# Substitutions in a minibinder against a putative Nocardia anti-sigma factor

The target was a putative anti-sigma factor from Nocardia.

Target sequence: MTHPPDRSMAARQVRTTAVGMDVKAEIGQLSMLRAIAETAAMVAGFRIDEVTDLRVTVDEIATCLMRHAVPDTLIRCEFTADRQRMLVRLRAVSASPDPIDESGFGWQLLQANTDRIEIETGVFDAEVSGYPVEVVFERARLGARS

Starting binder sequence: SEVAEFQGFLDRHDAQFDRFAIERMEPHLIRQVRETRRAVAAAPGGSPENRRLEADLAGFQALLEAVDATLEEVRRQD

All structures and changes in binding were computational predictions, untested by experiment.

## 1. Met25Leu

Met25Leu was expected to enhance affinity, and this mutant became the parent sequence. In binder helix 2, both side chains lay against target Phe105, Gln108 and Leu109. The unchanged partners did not explain the gain, although the less flexible leucine may have been easier to immobilize.

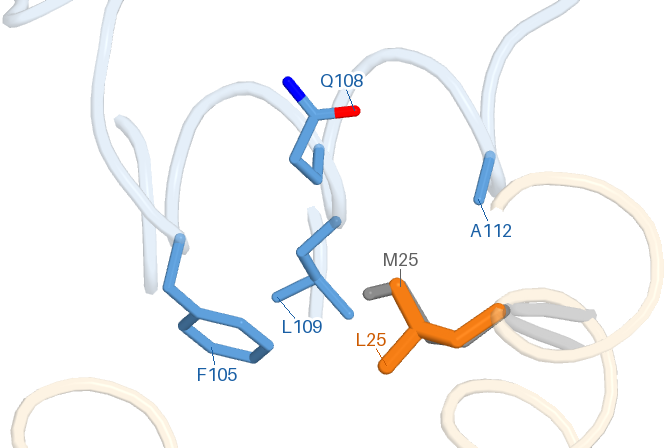
Met25Leu, with the old side chain gray, the new one orange, and target Phe105, Gln108, Leu109 and Ala112 blue. Dashes in these pictures mark polar contacts in a single prediction; the text counts only contacts that most of the models share.

## 2. Glu2Asp + Glu5Lys + Phe60Ala

Glu2Asp + Glu5Lys + Phe60Ala had a strongly negative predicted effect. In the parent sequence, Glu2 contacted target Gly104 and Phe105, Glu5 hydrogen-bonded to the Phe105 backbone, and Phe60 rested on target Gln108. The mutant could not be placed reliably, and no single substitution could be blamed.

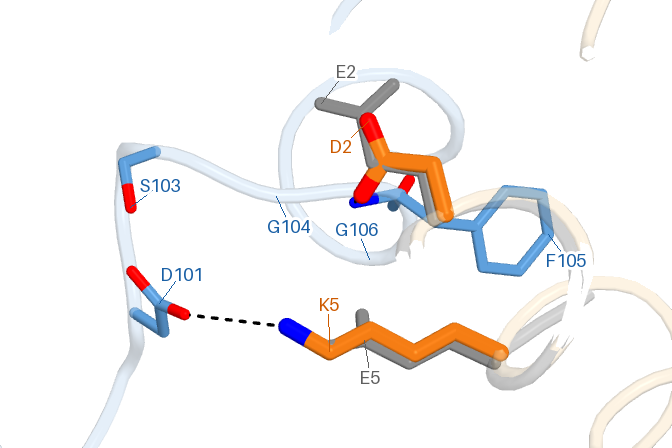
Glu5Lys and Glu2Asp with target Asp101, Gly104 and Phe105.

## 3. Glu2Gln + Arg24His + His28Leu

Glu2Gln + Arg24His + His28Leu was expected to reduce affinity greatly. On binder helix 2, Arg24 had formed salt bridges with target Asp49 and Asp53, and His28 had hydrogen-bonded to target Gln108. No dependable complex emerged, but a shorter, mostly neutral histidine and a nonpolar leucine would be poorly suited to those respective roles.

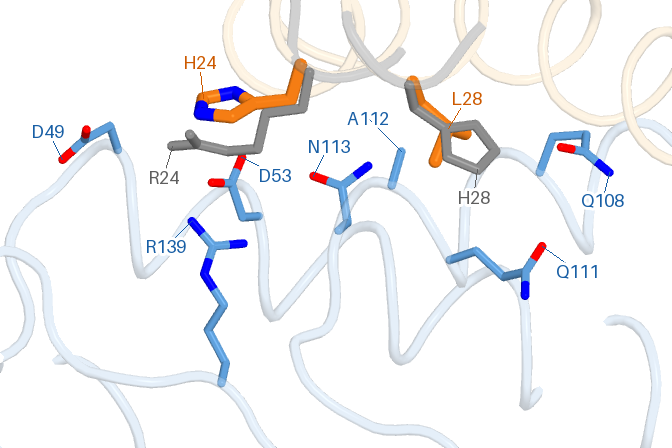
Arg24His and His28Leu overlaid on the parent pose, with target Asp49, Asp53 and Gln108.

## 4. Leu25Trp

For Leu25Trp, the predicted effect was large and negative. Binder Leu25 had fitted against Phe105, Gln108 and Leu109 on a target helix. The mutant's placement was uncertain, plausibly because the bulky indole did not fit there.

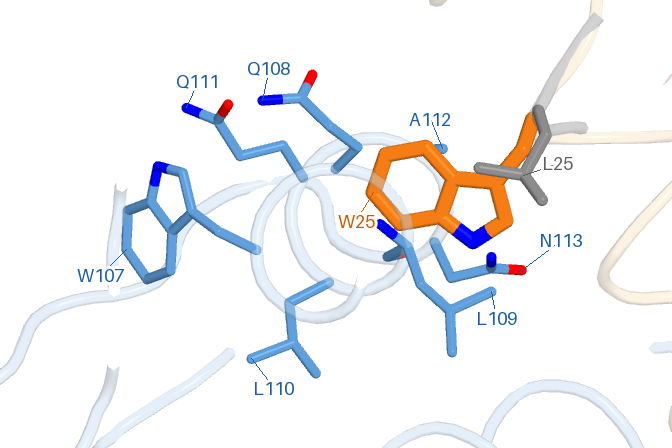
Leu25Trp overlaid on the parent pose, with target Gln108, Leu109 and Ala112.

## 5. Phe9Ala

Phe9Ala was expected to reduce affinity sharply. From binder helix 1, Phe9 had covered a hydrophobic patch of target Val56, Phe105 and Leu109. No reliable pose was obtained, and a methyl group was probably too small to replace the ring.

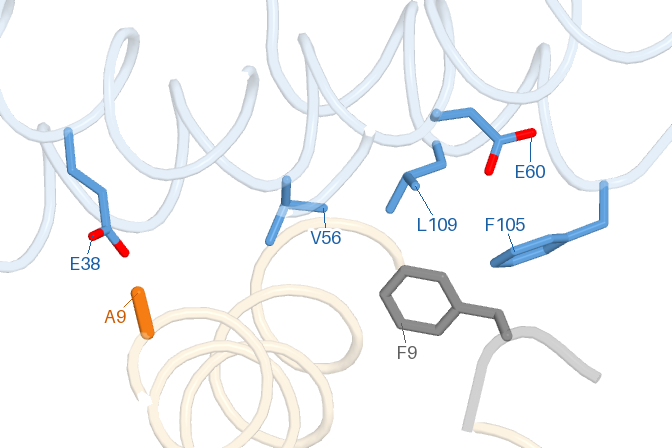
Phe9Ala overlaid on the parent pose, with target Val56, Phe105 and Leu109.

## 6. Phe60Met

The predicted effect of Phe60Met was negative. Phe60, in binder helix 3, had leaned on target Gln108, whereas methionine made no lasting target contact. Binder Phe17 also lost its packing against target Arg55. A rigid, flat ring may have suited the glutamine better than a flexible chain.

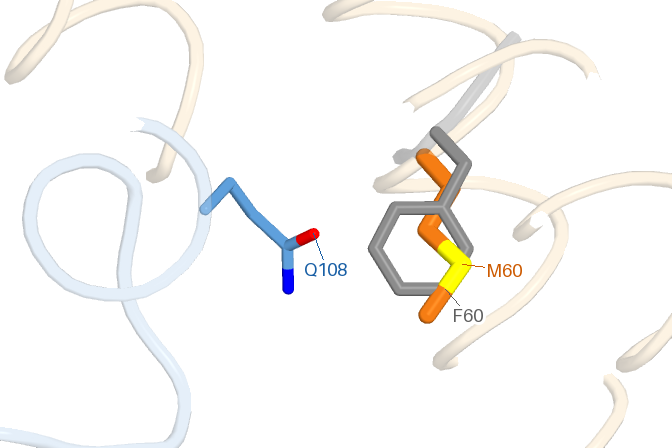
Phe60Met with target Gln108.

## 7. Leu25Val

Leu25Val had a strongly negative predicted effect and left the binding mode unresolved. The shorter, β-branched valine may have failed to reach target Phe105 and Leu109, and it also favors helices less. Together with the tryptophan mutant, this suggested a narrow size tolerance at binder position 25.

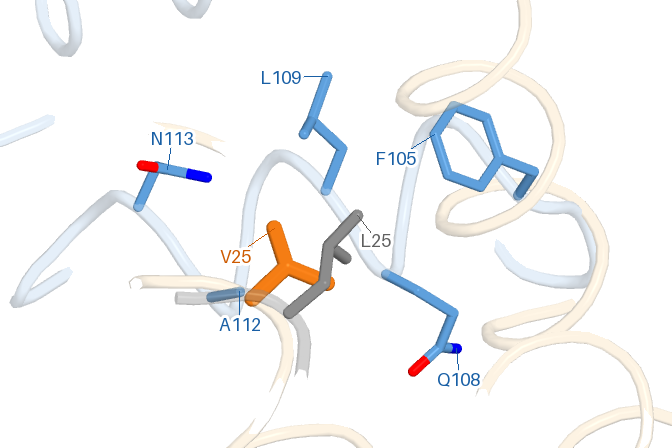
Leu25Val overlaid on the parent pose, with target Phe105, Gln108 and Leu109.

## 8. His28Val

With His28Val, affinity was expected to fall steeply. Binder His28 had combined its hydrogen bond to target Gln108 with packing against Gln108, Gln111 and Ala112. The mutant gave no trustworthy complex, perhaps because valine lacked both the reach and the polar atoms.

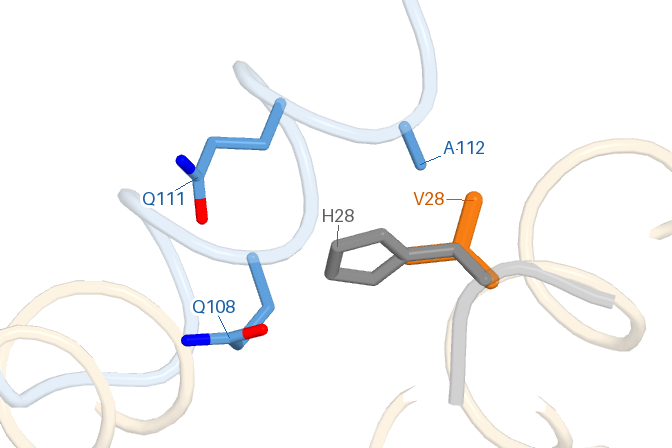
His28Val overlaid on the parent pose, with target Gln108, Gln111 and Ala112.

## 9. His28Leu

His28Leu was expected to reduce affinity greatly, again without a well-defined pose. A larger aliphatic side chain thus also failed to replace histidine, implying that the ring's shape or its hydrogen bond to target Gln108 mattered. This substitution alone could have accounted for the outcome of mutant 3.

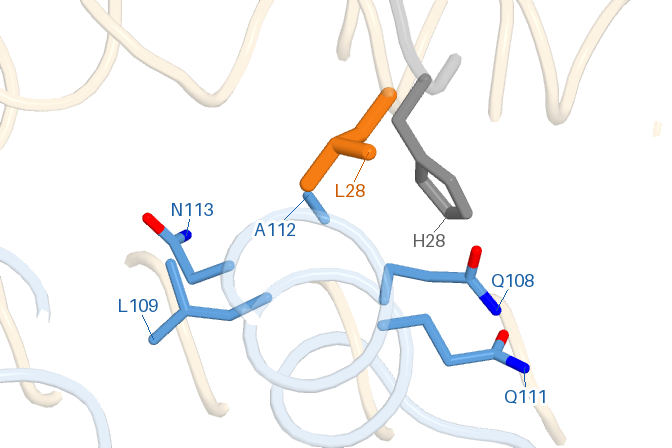
His28Leu overlaid on the parent pose, with target Gln108, Gln111 and Ala112.

## 10. Glu5Asp + Phe17Tyr + Leu29Ala

For Glu5Asp + Phe17Tyr + Leu29Ala, the predicted effect was strongly negative. Binder Phe17 had contacted target Arg55, and binder Leu29 had only grazed target Gln108. Shortening binder Glu5 may have broken its hydrogen bond to the target Phe105 backbone, but the structure was uncertain and the substitutions were not separated.

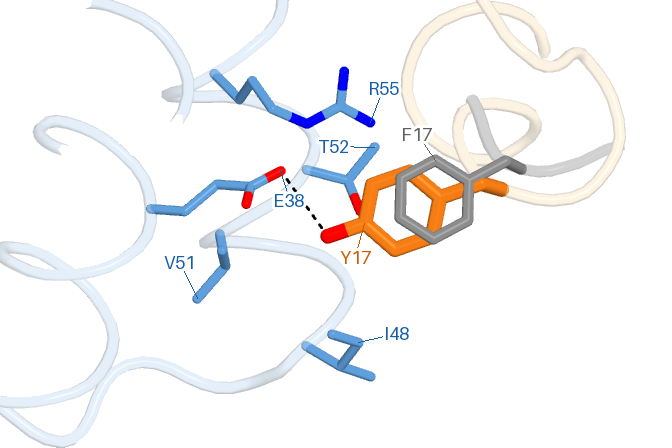
Phe17Tyr with target Thr52 and Arg55.

## 11. Glu2Leu

Glu2Leu had a positive predicted effect and joined Met25Leu in the parent sequence. Near the start of binder helix 1, leucine kept the glutamate's contacts with target Gly104 and Phe105. A nonpolar side chain presumably matched this uncharged surface better than a carboxylate.

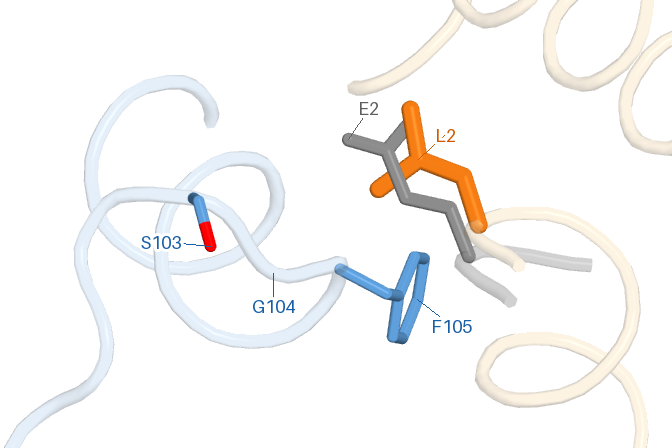
Glu2Leu with target Ser103, Gly104 and Phe105.

## 12. Arg24Tyr + His28Leu + Leu29His

Arg24Tyr + His28Leu + Leu29His was expected to reduce affinity greatly, and the binder adopted a different pose. Its salt bridges to target Asp49 and Asp53 disappeared, and Tyr24 found no stable partner. Binder Leu28 merely brushed target Thr39 and Met42, while binder His29 hydrogen-bonded to Thr39 and lay against Met42. These contacts apparently did not compensate for losing those of Arg24 and His28.

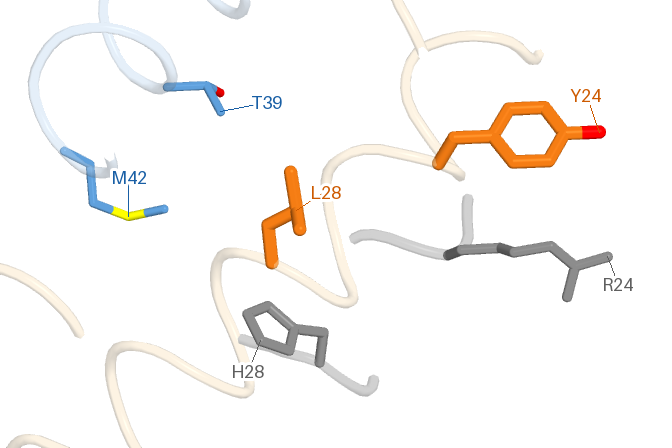
Arg24Tyr and His28Leu with target Thr39 and Met42, the parent binder overlaid on the mutant pose.

## 13. Phe9Trp + Phe17Val + Asp56Arg

Phe9Trp + Phe17Val + Asp56Arg was expected to enhance affinity, and all three substitutions entered the parent sequence. Binder Trp9 retained target Phe105 and Leu109 as partners but not Val56. Binder Val17, like the phenylalanine it replaced, only skimmed target Thr52 and Arg55.

In binder helix 3, Arg56 hydrogen-bonded to the backbone of target loop residue Ser103, whereas aspartate had made no persistent contact. Binder Phe20 also gained contact with target Thr52. The broader ring or arginine's longer reach may have helped, but neither was tested alone.

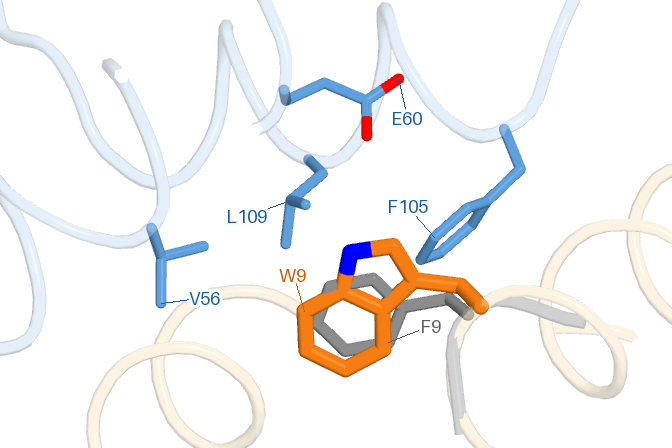
Phe9Trp with target Val56, Glu60, Phe105 and Leu109.

## 14. Trp9Tyr + Phe20Asp + Arg24Ile

The predicted effect of Trp9Tyr + Phe20Asp + Arg24Ile was strongly negative, and no reliable complex was modelled. Binder Phe20 had rested on target Asp49 and Thr52. Placing an acid there while removing binder Arg24 could have turned attraction to target Asp49 and Asp53 into repulsion. Binder Tyr9 may also have brought an unwelcome hydroxyl to the hydrophobic patch.

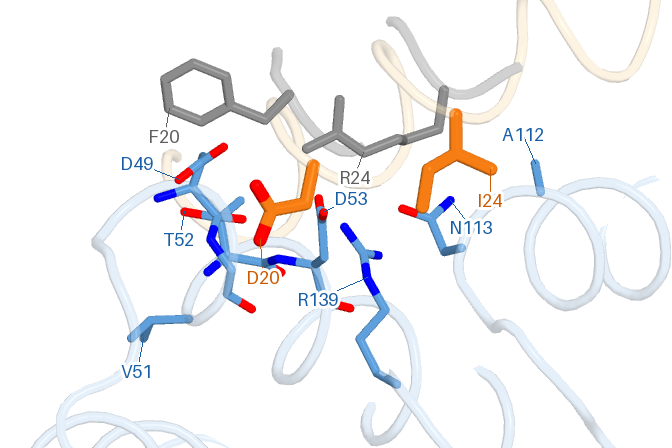
Arg24Ile and Phe20Asp overlaid on the parent pose, with target Asp49, Thr52 and Asp53.

## 15. Asp18Tyr + Phe20Gly + Asp68Gln

Asp18Tyr + Phe20Gly + Asp68Gln had an essentially neutral predicted effect and was not retained. At binder position 18, tyrosine replaced a salt bridge to target Arg55 with a hydrogen bond and lay against target Thr52 and Val56. Binder Gly20 lost the ring's packing, binder Arg24 lost its bridge to target Asp49 but hydrogen-bonded to target Asn113, and binder position 68 stayed off the interface. Gains and losses may have cancelled.

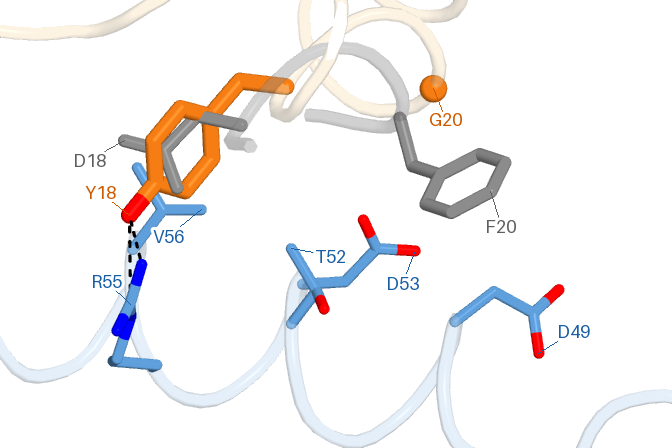
Asp18Tyr and Phe20Gly with target Asp49, Thr52, Arg55 and Val56.

## 16. Phe6Tyr

Phe6Tyr was expected to reduce affinity sharply. Phe6, in binder helix 1, had sat against target Phe105, and the mutant could not be positioned with confidence. Since only a hydroxyl was added, the site probably lacked room or a polar partner for it.

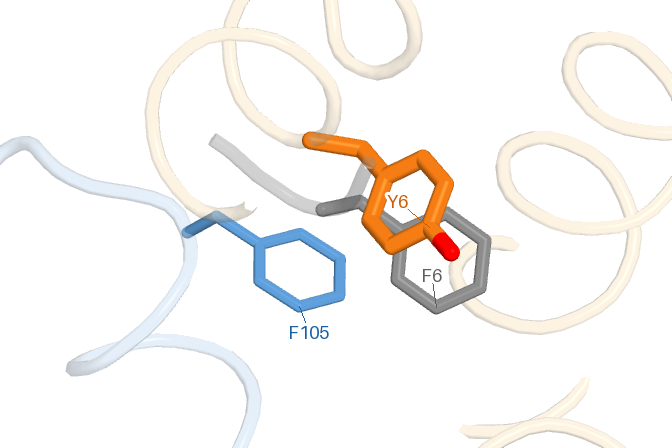
Phe6Tyr with target Phe105.

## Resulting design and target preferences

Mutant 13 was the best overall. It carried Glu2Leu + Phe9Trp + Phe17Val + Met25Leu + Asp56Arg, had a confidently modelled interface, and was predicted to bind far better than the starting sequence.

Final binder sequence: SLVAEFQGWLDRHDAQVDRFAIERLEPHLIRQVRETRRAVAAAPGGSPENRRLEARLAGFQALLEAVDATLEEVRRQD

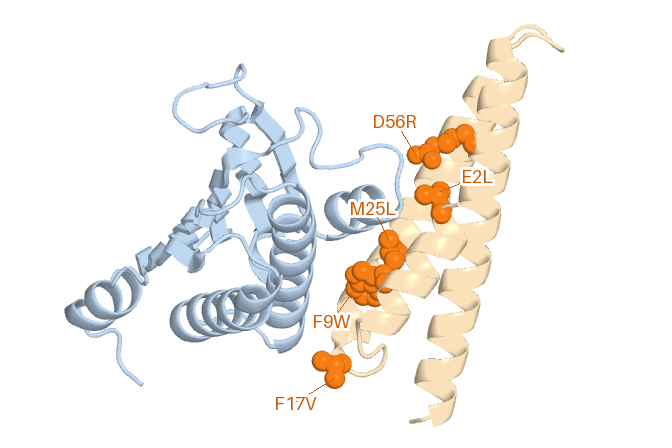
The final complex, with the target pale blue, the binder pale orange, and side chains differing from the start as orange spheres.

The predictions favored a nonpolar cluster around target Phe105 and Leu109, formed by binder Leu2, Phe6, a large aromatic at position 9, Leu25 and the unvaried Leu63. Against target Gln108, they favored binder His28 and Phe60. Polar contacts completed the preferred interface, although none of the following was tested in isolation: binder Arg24 paired with target Asp49 and Asp53, binder Asp18 with target Arg55, and binder Glu5 and Arg56 with the target backbone.

The predictions disfavored tyrosine at binder position 6, alanine at 9, tryptophan or valine at 25, aliphatic residues at 28 and methionine at 60. Every combination that removed Arg24 also fared poorly, whereas positions 17, 18 and 20 tolerated change in some combinations.